# Redesigning a minibinder against a Nudix hydrolase domain-containing protein

The target is a Nudix hydrolase domain-containing protein from a Planctomycetota bacterium.

Target sequence: MPLHRRGSEVETMVLHHKVRVFVFRYEEQQPHFLLLRHQPRLESRLGPVHGTVGMGEQLQEAVLREVTEETGLQHPSHLIDLEHFERLCFGDEGVVEWEFGYQTLGHGSVIVPGPQVAETIWANFDRAFRSLEFSQDREALIRLQMRLRA

Starting minibinder, 73 residues: MTGKELAREVFKVLLEEEPQLVEAGIGKEDEELTVEDVEFAIDLVKANGDLSPEKKDALITILEAAKKVLEEQ

Predicted structure:
């Protein structure tokens, strides 16, 4: 480890890929978004589905797997790549988080929360926007809304 | 976060995603947003002949949320 290179790390970087996924459906021609509170309930906030991309797993595969694990949903009618990612580096590691929309239909919208999910709600845009406490979640929701029927 | 900060966040993302809206007069980078600014942006979206009805509805939904947070502060 070089003693004179303050603020720099050895060049090997490990990047962890994650997905952030807003599940949505139309109710009377209005989009409604699924918000989830993860366990432990007292320490978590409402947000989208999120999770880690496995080794050798494609982003779409991770999206489908994470949505199924957290909500029980299968077979999206539409999967939307929001063409946006957030990158955060710290030391010799970093996180890259990719944003998606996942459309489900009313018949397929019965939520079976996974063991890591404490509660779920469906919310229209206004309520979802006001309920999200993290800027990254609110910004991803706006990106999704702008791509609905683009 | 204040209503002004939330509304500014909305305009930041809109202009990042649709830069051409700046040329239509939507969004002033160095002025504080007012309800009247948001109402003007809504009117410009409604009048824009290059936007599909679906795109207009999506933008207006977002802008109405920004208007509400400004009105409630």
């Amino acid at each position: 480890m070089p003693l004179h290179r303050r603020g720099s790390e050895v060049e090997t970087m490990v990047l962890h890929h994650k997905v952030r996924v807003f599940v949505f459906r139309y109710e009377e021609q209005q989009p409604h978004f699924l918000l989830l509170r993860h366990q432990p309930r007292l320490e978590s906030r409402l947000g989208p589905v999120h999770g880690t991309v496995g080794m050798g797993e494609q982003l779409q595969e991770a999206v489908l797997r994470e949505v199924t694990e957290e909500t029980g949903l299968q077979h999206p009618s539409h999967l939307i790549d929001l063409e946006h990612f957030e990158r955060l580096c710290f030391g010799d590691e970093g996180v890259v988080e990719w944003e998606f929309g996942y459309q489900t239909l009313g018949h397929g919208s019965v939520i079976v929360p996974g063991p890591q999910v404490a509660e779920t709600i469906w919310a229209n845009f206004d309520r979802a926007f006001r309920s999200l406490e993290f800027s990254q979640d609110r910004e991803a929701l706006i990106r999704l809304q702008m791509r609905l029927r683009a | 976060m204040t209503g002004k900060e939330l509304a500014r966040e909305v305009f930041k993302v809109l202009l990042e995603e649709e830069p051409q809206l700046v040329e239509a007069g939507i969004g002033k980078e160095d002025e504080e947003l007012t309800v009247e600014d948001v109402e003007f942006a809504i009117d410009l979206v409604k009048a824009n002949g290059d936007l599909s009805p679906e795109k207009k509805d999506a933008l207006i939904t977002i802008l109405e949320a920004a208007k509400k947070v400004l009105e409630e502060q």

All structures and binding outcomes here are computed predictions, not measurements.

## V10L + K12I + I62L

Is V10L + K12I + I62L an upgrade over the starting design for predicted binding?

Prediction: No, it's a steep downgrade. Originally, binder Val10 rests on target Phe129, binder Lys12 forms a salt bridge with target Glu139, and binder Ile62 nestles among target Phe125, Ile142, Gln145 and Met146. The variant cannot be placed reliably, and no single replacement can be blamed. The starting design remains the parent, the best so far.

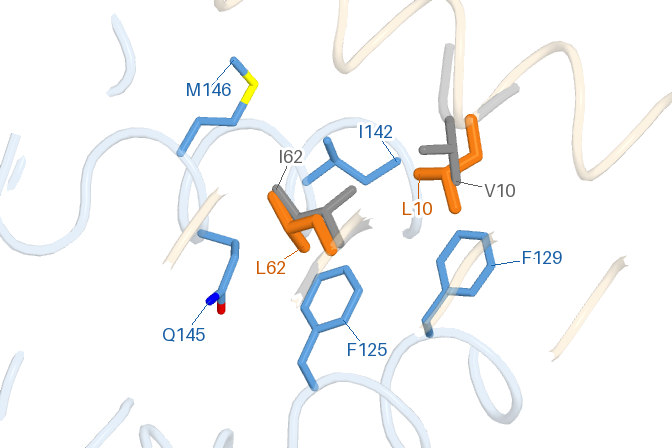
I62L and V10L laid onto the parent's pose near target Phe125, Phe129 and Ile142, with old side chains gray, new ones orange and target residues blue. These views use one predicted model apiece and draw its polar contacts as dashes; some don't hold up in repeat predictions, and the text doesn't count them.

## K68S

Is K68S tolerated without loss of predicted affinity?

Prediction: Yes, and modelled affinity even improves. Lys68, on binder helix 4, only grazes target Asp126 and Arg130. Serine hydrogen-bonds to that arginine through both side chain and backbone, so a small, neutral, polar group probably suits this positive neighbour better than lysine does. This design becomes the parent.

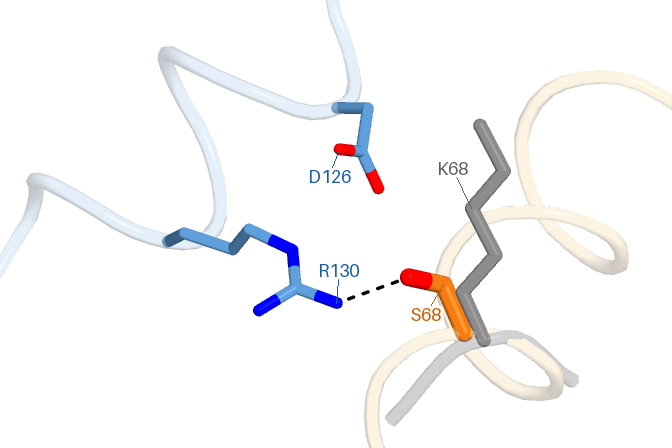
K68S beside target Asp126 and Arg130.

## S68I

Gain, loss or no change from S68I?

Prediction: A large loss. The parent's Ser68 hydrogen-bonds to target Arg130, whereas the isoleucine variant has no dependable pose. Isoleucine lacks the hydroxyl and adds branched bulk, either of which may matter. Serine stays.

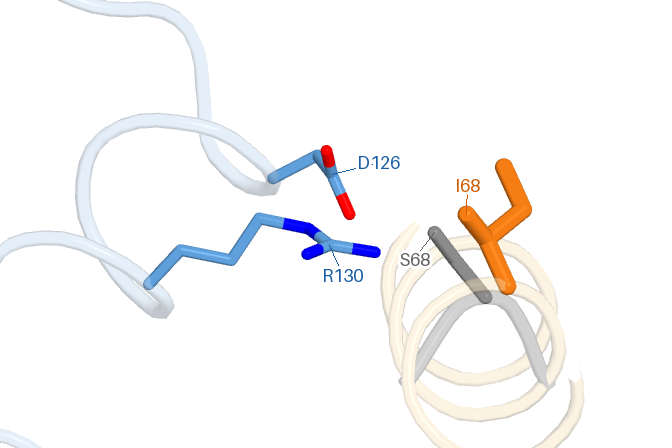
S68I laid onto the parent's pose, with target Asp126 and Arg130.

## M1Q + V10W + K12M

Is the M1Q + V10W + K12M variant predicted to be the better binder here?

Prediction: No, far worse. In the parent, Met1 brushes target Ser135 and Arg138, Val10 fits against target Phe129 and Ile142, and Lys12 pairs with target Glu139. The variant's placement is uncertain. Tryptophan may crowd the valine's site, and methionine cannot form the salt bridge, but these effects are not separated. The parent stands.

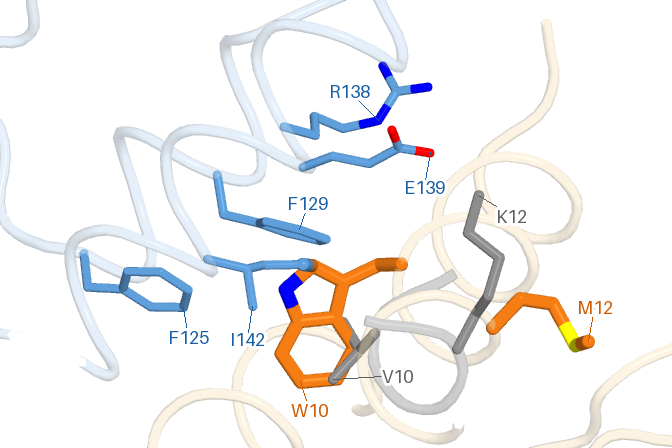
V10W and K12M with target Phe125, Phe129, Arg138, Glu139 and Ile142.

## E9P + E54L + E72H

Does E9P + E54L + E72H sacrifice computed binding strength?

Prediction: Yes, computed strength falls. Proline at binder position 9 still touches target Ser135 and Arg138 but gives up glutamate's hydrogen bond and salt bridge to them. Binder Leu54 lies against target Arg149, as glutamate does, while binder His72 scarcely reaches target Arg130, ending the salt bridge there. Lost charge pairs or proline's strain on helix 1 could each contribute. None of these replacements is kept.

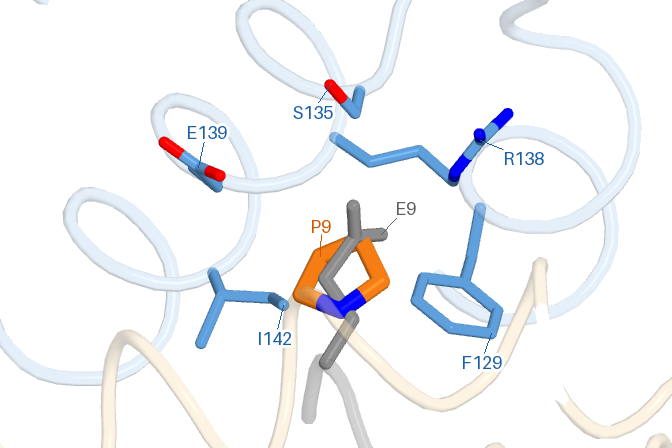
E9P near target Ser135, Arg138 and Glu139.

## L14E

Is L14E an upgrade over the parent for modelled binding?

Prediction: No, it's a major downgrade. Leu14, on binder helix 1, leans on target Met146, and with glutamate no trustworthy complex emerges. The likely cost is putting a charge, which prefers water, in a hydrophobic setting. Leucine stays.

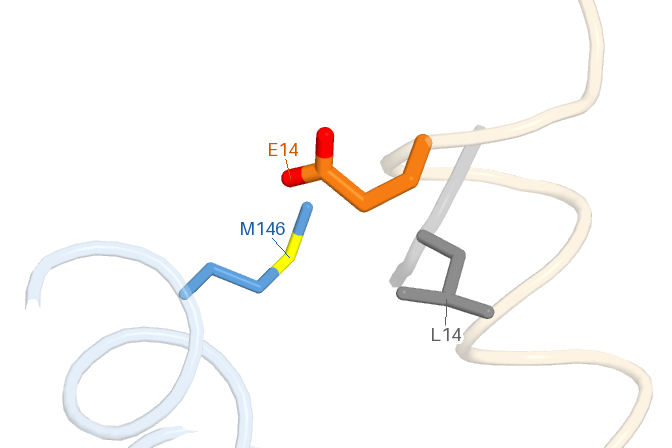
L14E laid onto the parent's pose beside target Met146.

## A58N

Is A58N tolerated without loss of expected affinity?

Prediction: Yes, and expected affinity even rises. Ala58, on binder helix 4, hardly meets target Gln145 and Met146. Asparagine settles against target Gln145 and Leu148, hydrogen-bonding to their backbones and to the glutamine's side chain. Its amide can both donate and accept hydrogen bonds, which seems well suited to this spot where a target helix ends. Although binder Lys55 loses its hydrogen bond to the backbone of target Met146, this design becomes the parent.

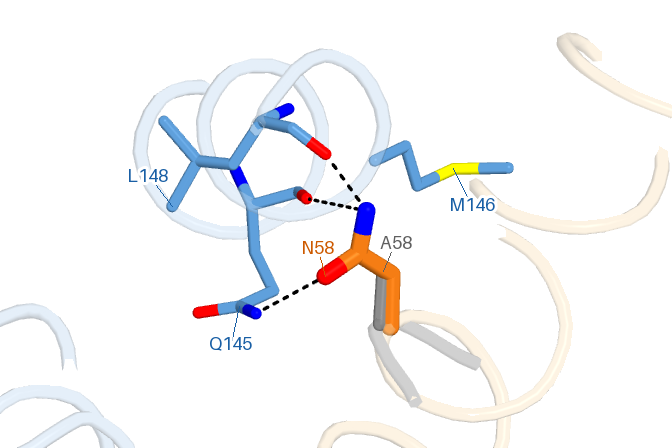
A58N with target Gln145, Met146 and Leu148.

## F40N

Gain, loss or no change from F40N?

Prediction: Essentially no change. Position 40 lies on binder helix 3, where neither phenylalanine nor asparagine makes lasting contact with the target. That probably explains why such different chemistry matters so little. The parent keeps Phe40.

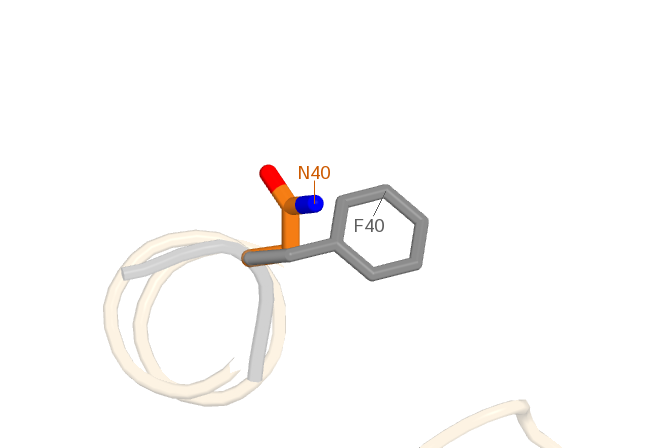
F40N, with no target residue near enough to draw.

## N58W

Is the N58W variant predicted to bind better than the parent?

Prediction: No, much worse. The hydrogen bonds from binder Asn58 to target Gln145 and Leu148 disappear, and tryptophan lies against target Arg149 and Ala150 instead. Binder Ser68 also loses its backbone hydrogen bond to target Arg130. The ring appears too bulky for the amide's niche, and asparagine stays.

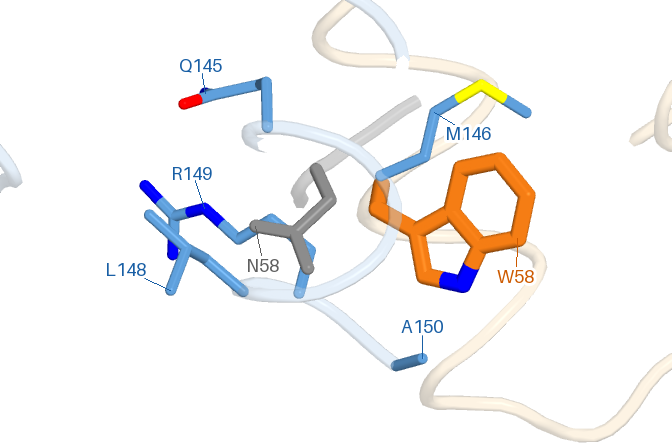
N58W near target Gln145, Leu148, Arg149 and Ala150.

## N58S

Does N58S sacrifice predicted binding strength?

Prediction: Yes, predicted strength drops. Like asparagine, binder Ser58 hydrogen-bonds to the backbones of target Gln145 and Leu148. It loses the packing against those residues, however, and the bond to the glutamine's side chain. This suggests that reach matters as well as polarity, and the parent retains Asn58.

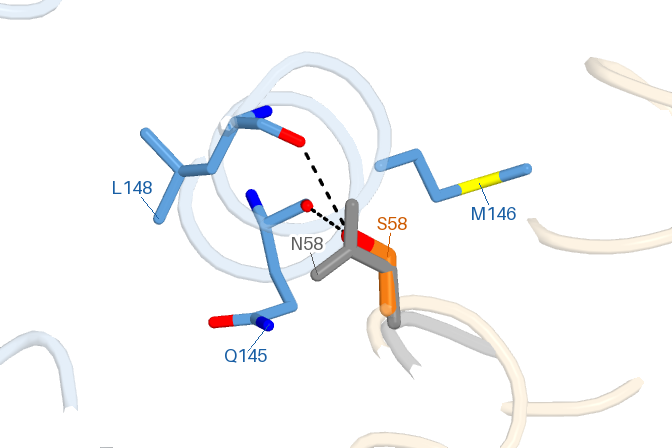
N58S with target Gln145, Met146 and Leu148.

## E17R

Is E17R an upgrade over the parent for computed binding?

Prediction: No, it's a sideways move. Glu17, on binder helix 1, forms salt bridges with target Arg143 and Arg147. Arginine brings a like charge near both, yet keeps the packing against target Arg143 and Met146 and adds hydrogen bonds to the backbones of target Leu82 and Glu83. The gains and costs may cancel. Glutamate stays.

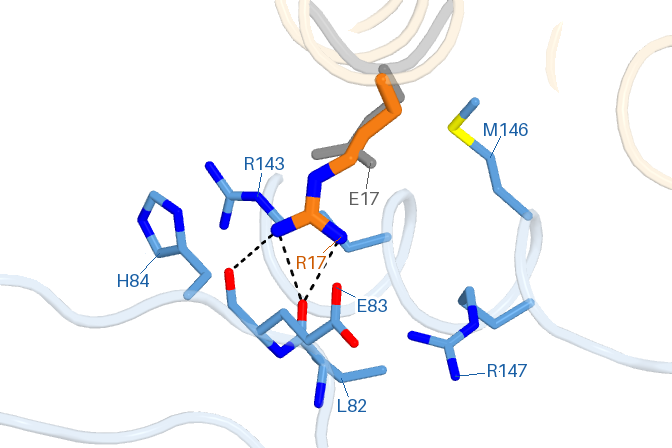
E17R among target Leu82, Glu83, Arg143, Met146 and Arg147.

## E54D

Is E54D tolerated without loss of modelled affinity?

Prediction: Yes, with modelled affinity about unchanged. Glu54, on binder helix 4, only skims target Arg149 and Ala150, while aspartate rests against that arginine. The charge is conserved, and the added contact at the target's chain end seems to count for little. The parent is retained.

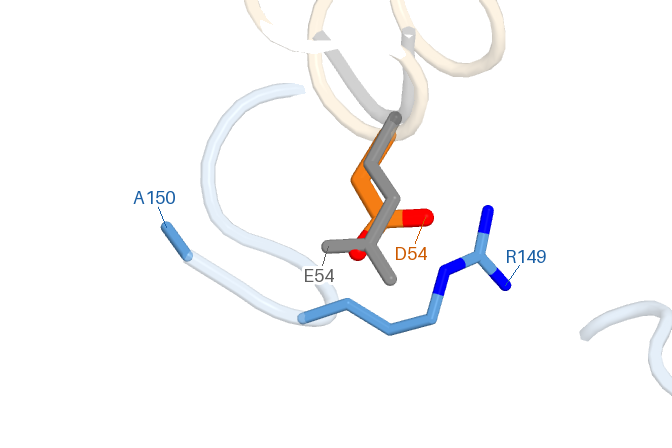
E54D beside target Arg149 and Ala150.

## L14E + E17S + L59E

Gain, loss or no change from L14E + E17S + L59E?

Prediction: A heavy loss. The parent's Leu14, Glu17 and, faintly, Leu59 all touch target Met146, and its Glu17 also pairs with target Arg143 and Arg147. The variant finds no convincing position on the target. L14E alone is very damaging in an earlier parent and may be enough here, leaving the other replacements' effects unknown. The design is dropped.

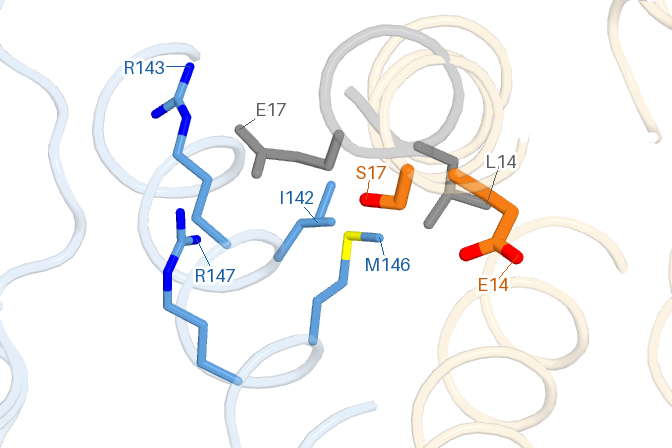
E17S and L14E laid onto the parent's pose near target Arg143, Met146 and Arg147.

## E9I + G25V + A65S

Is the E9I + G25V + A65S variant predicted to be the better binder?

Prediction: Yes, it comes out better. Binder Ile9 keeps glutamate's packing against target Ser135 and Arg138, shedding both the salt bridge to that arginine and a like-charge encounter with target Glu139. Binder Ser65 preserves alanine's contact with target Phe125 and adds a hydrogen bond to target Asp126. Position 25, on binder helix 2, has no persistent target contact before or after.

Elsewhere, binder Glu16 takes over from binder Glu17 in pairing with target Arg143. Reduced repulsion and the new hydrogen bond are plausible benefits, but no replacement is tested alone. All three pass into the new parent.

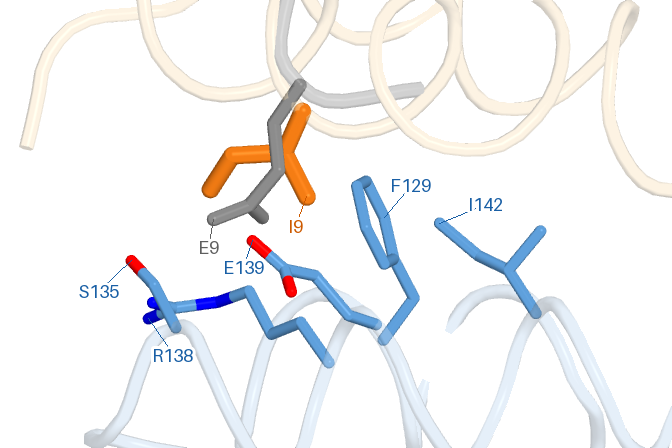
E9I near target Ser135, Arg138 and Glu139.

## E18A

Does E18A sacrifice expected binding strength?

Prediction: Yes, expected strength falls sharply. Glu18, in the binder loop after helix 1, makes only glancing contact with target Met146, and alanine makes none that lasts. That hardly explains so large an effect. Binder Val10 also loses its packing against target Phe129 and Ile142, and binder Leu6 against target Arg138, hinting that helix 1 sits differently. Glutamate stays.

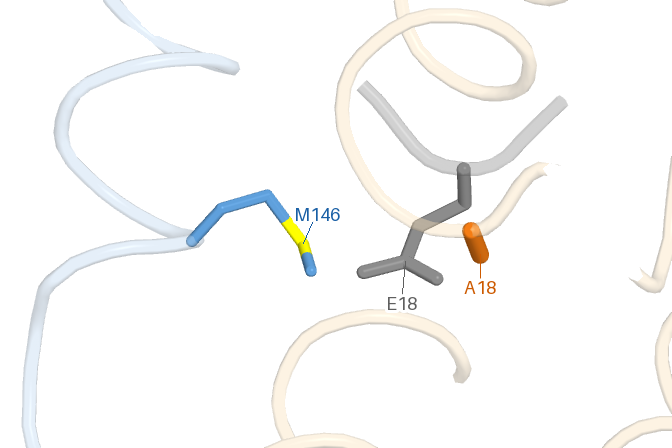
E18A beside target Met146.

## E54L

Is E54L an upgrade over the parent for predicted binding?

Prediction: No, it's a sideways step. In this parent, Glu54 touches target Ala150 and hydrogen-bonds to its backbone, whereas leucine lies against target Arg149. Together with the aspartate result, this suggests a tolerant position. The parent is kept.

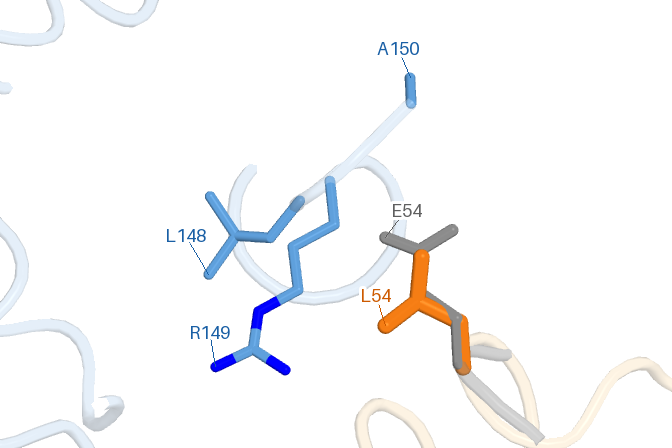
E54L with target Leu148, Arg149 and Ala150.

## What this target wants from a binder

The best design carries E9I + G25V + A58N + A65S + K68S. Its interface is modelled with confidence, and it is predicted to bind far better than the starting design.

Final sequence: MTGKELARIVFKVLLEEEPQLVEAVIGKEDEELTVEDVEFAIDLVKANGDLSPEKKDNLITILESAKSVLEEQ

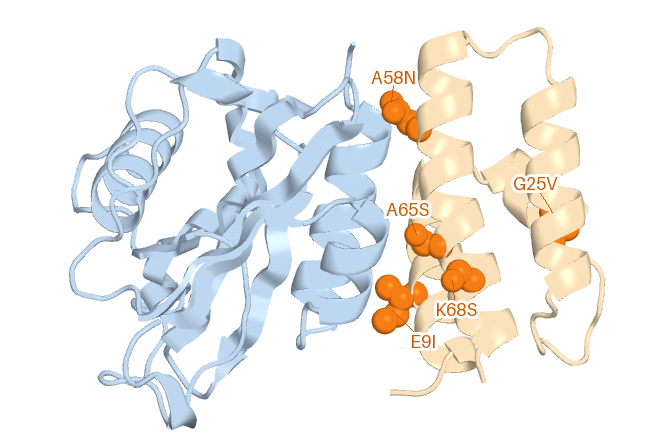
The whole final complex, with the target pale blue, the binder pale orange and side chains that differ from the start as orange spheres.

The predictions favor a hydrophobic centre on binder helices 1 and 4, where Leu6, Val10, Val13, Leu14 and Ile62 cover the target's Phe125, Phe129, Ile142 and Met146. Around it, they favor compact polar side chains: binder Asn58 for the target's Gln145 and Leu148, and binder Ser68 for the target's Arg130. Binder Ile9, Val25 and Ser65 are supported only as a group.

Salt bridges border the modelled interface, joining binder Lys12, Glu16, Glu17 and Glu72 to target Glu139, Arg143, Arg147 and Arg130, respectively. Not all appear essential, since binder position 17 accepts arginine. Binder positions 40 and 54 also tolerate the replacements tried.

On the binder, the predictions argue against glutamate at 14, isoleucine at 68, and tryptophan or, less severely, serine in place of Asn58. They also disfavor the combinations that enlarge Val10 while removing Lys12, and the one that puts proline in helix 1 while removing Glu72. Finally, they favor keeping Glu18, a reminder that a residue can matter even when it hardly meets the target.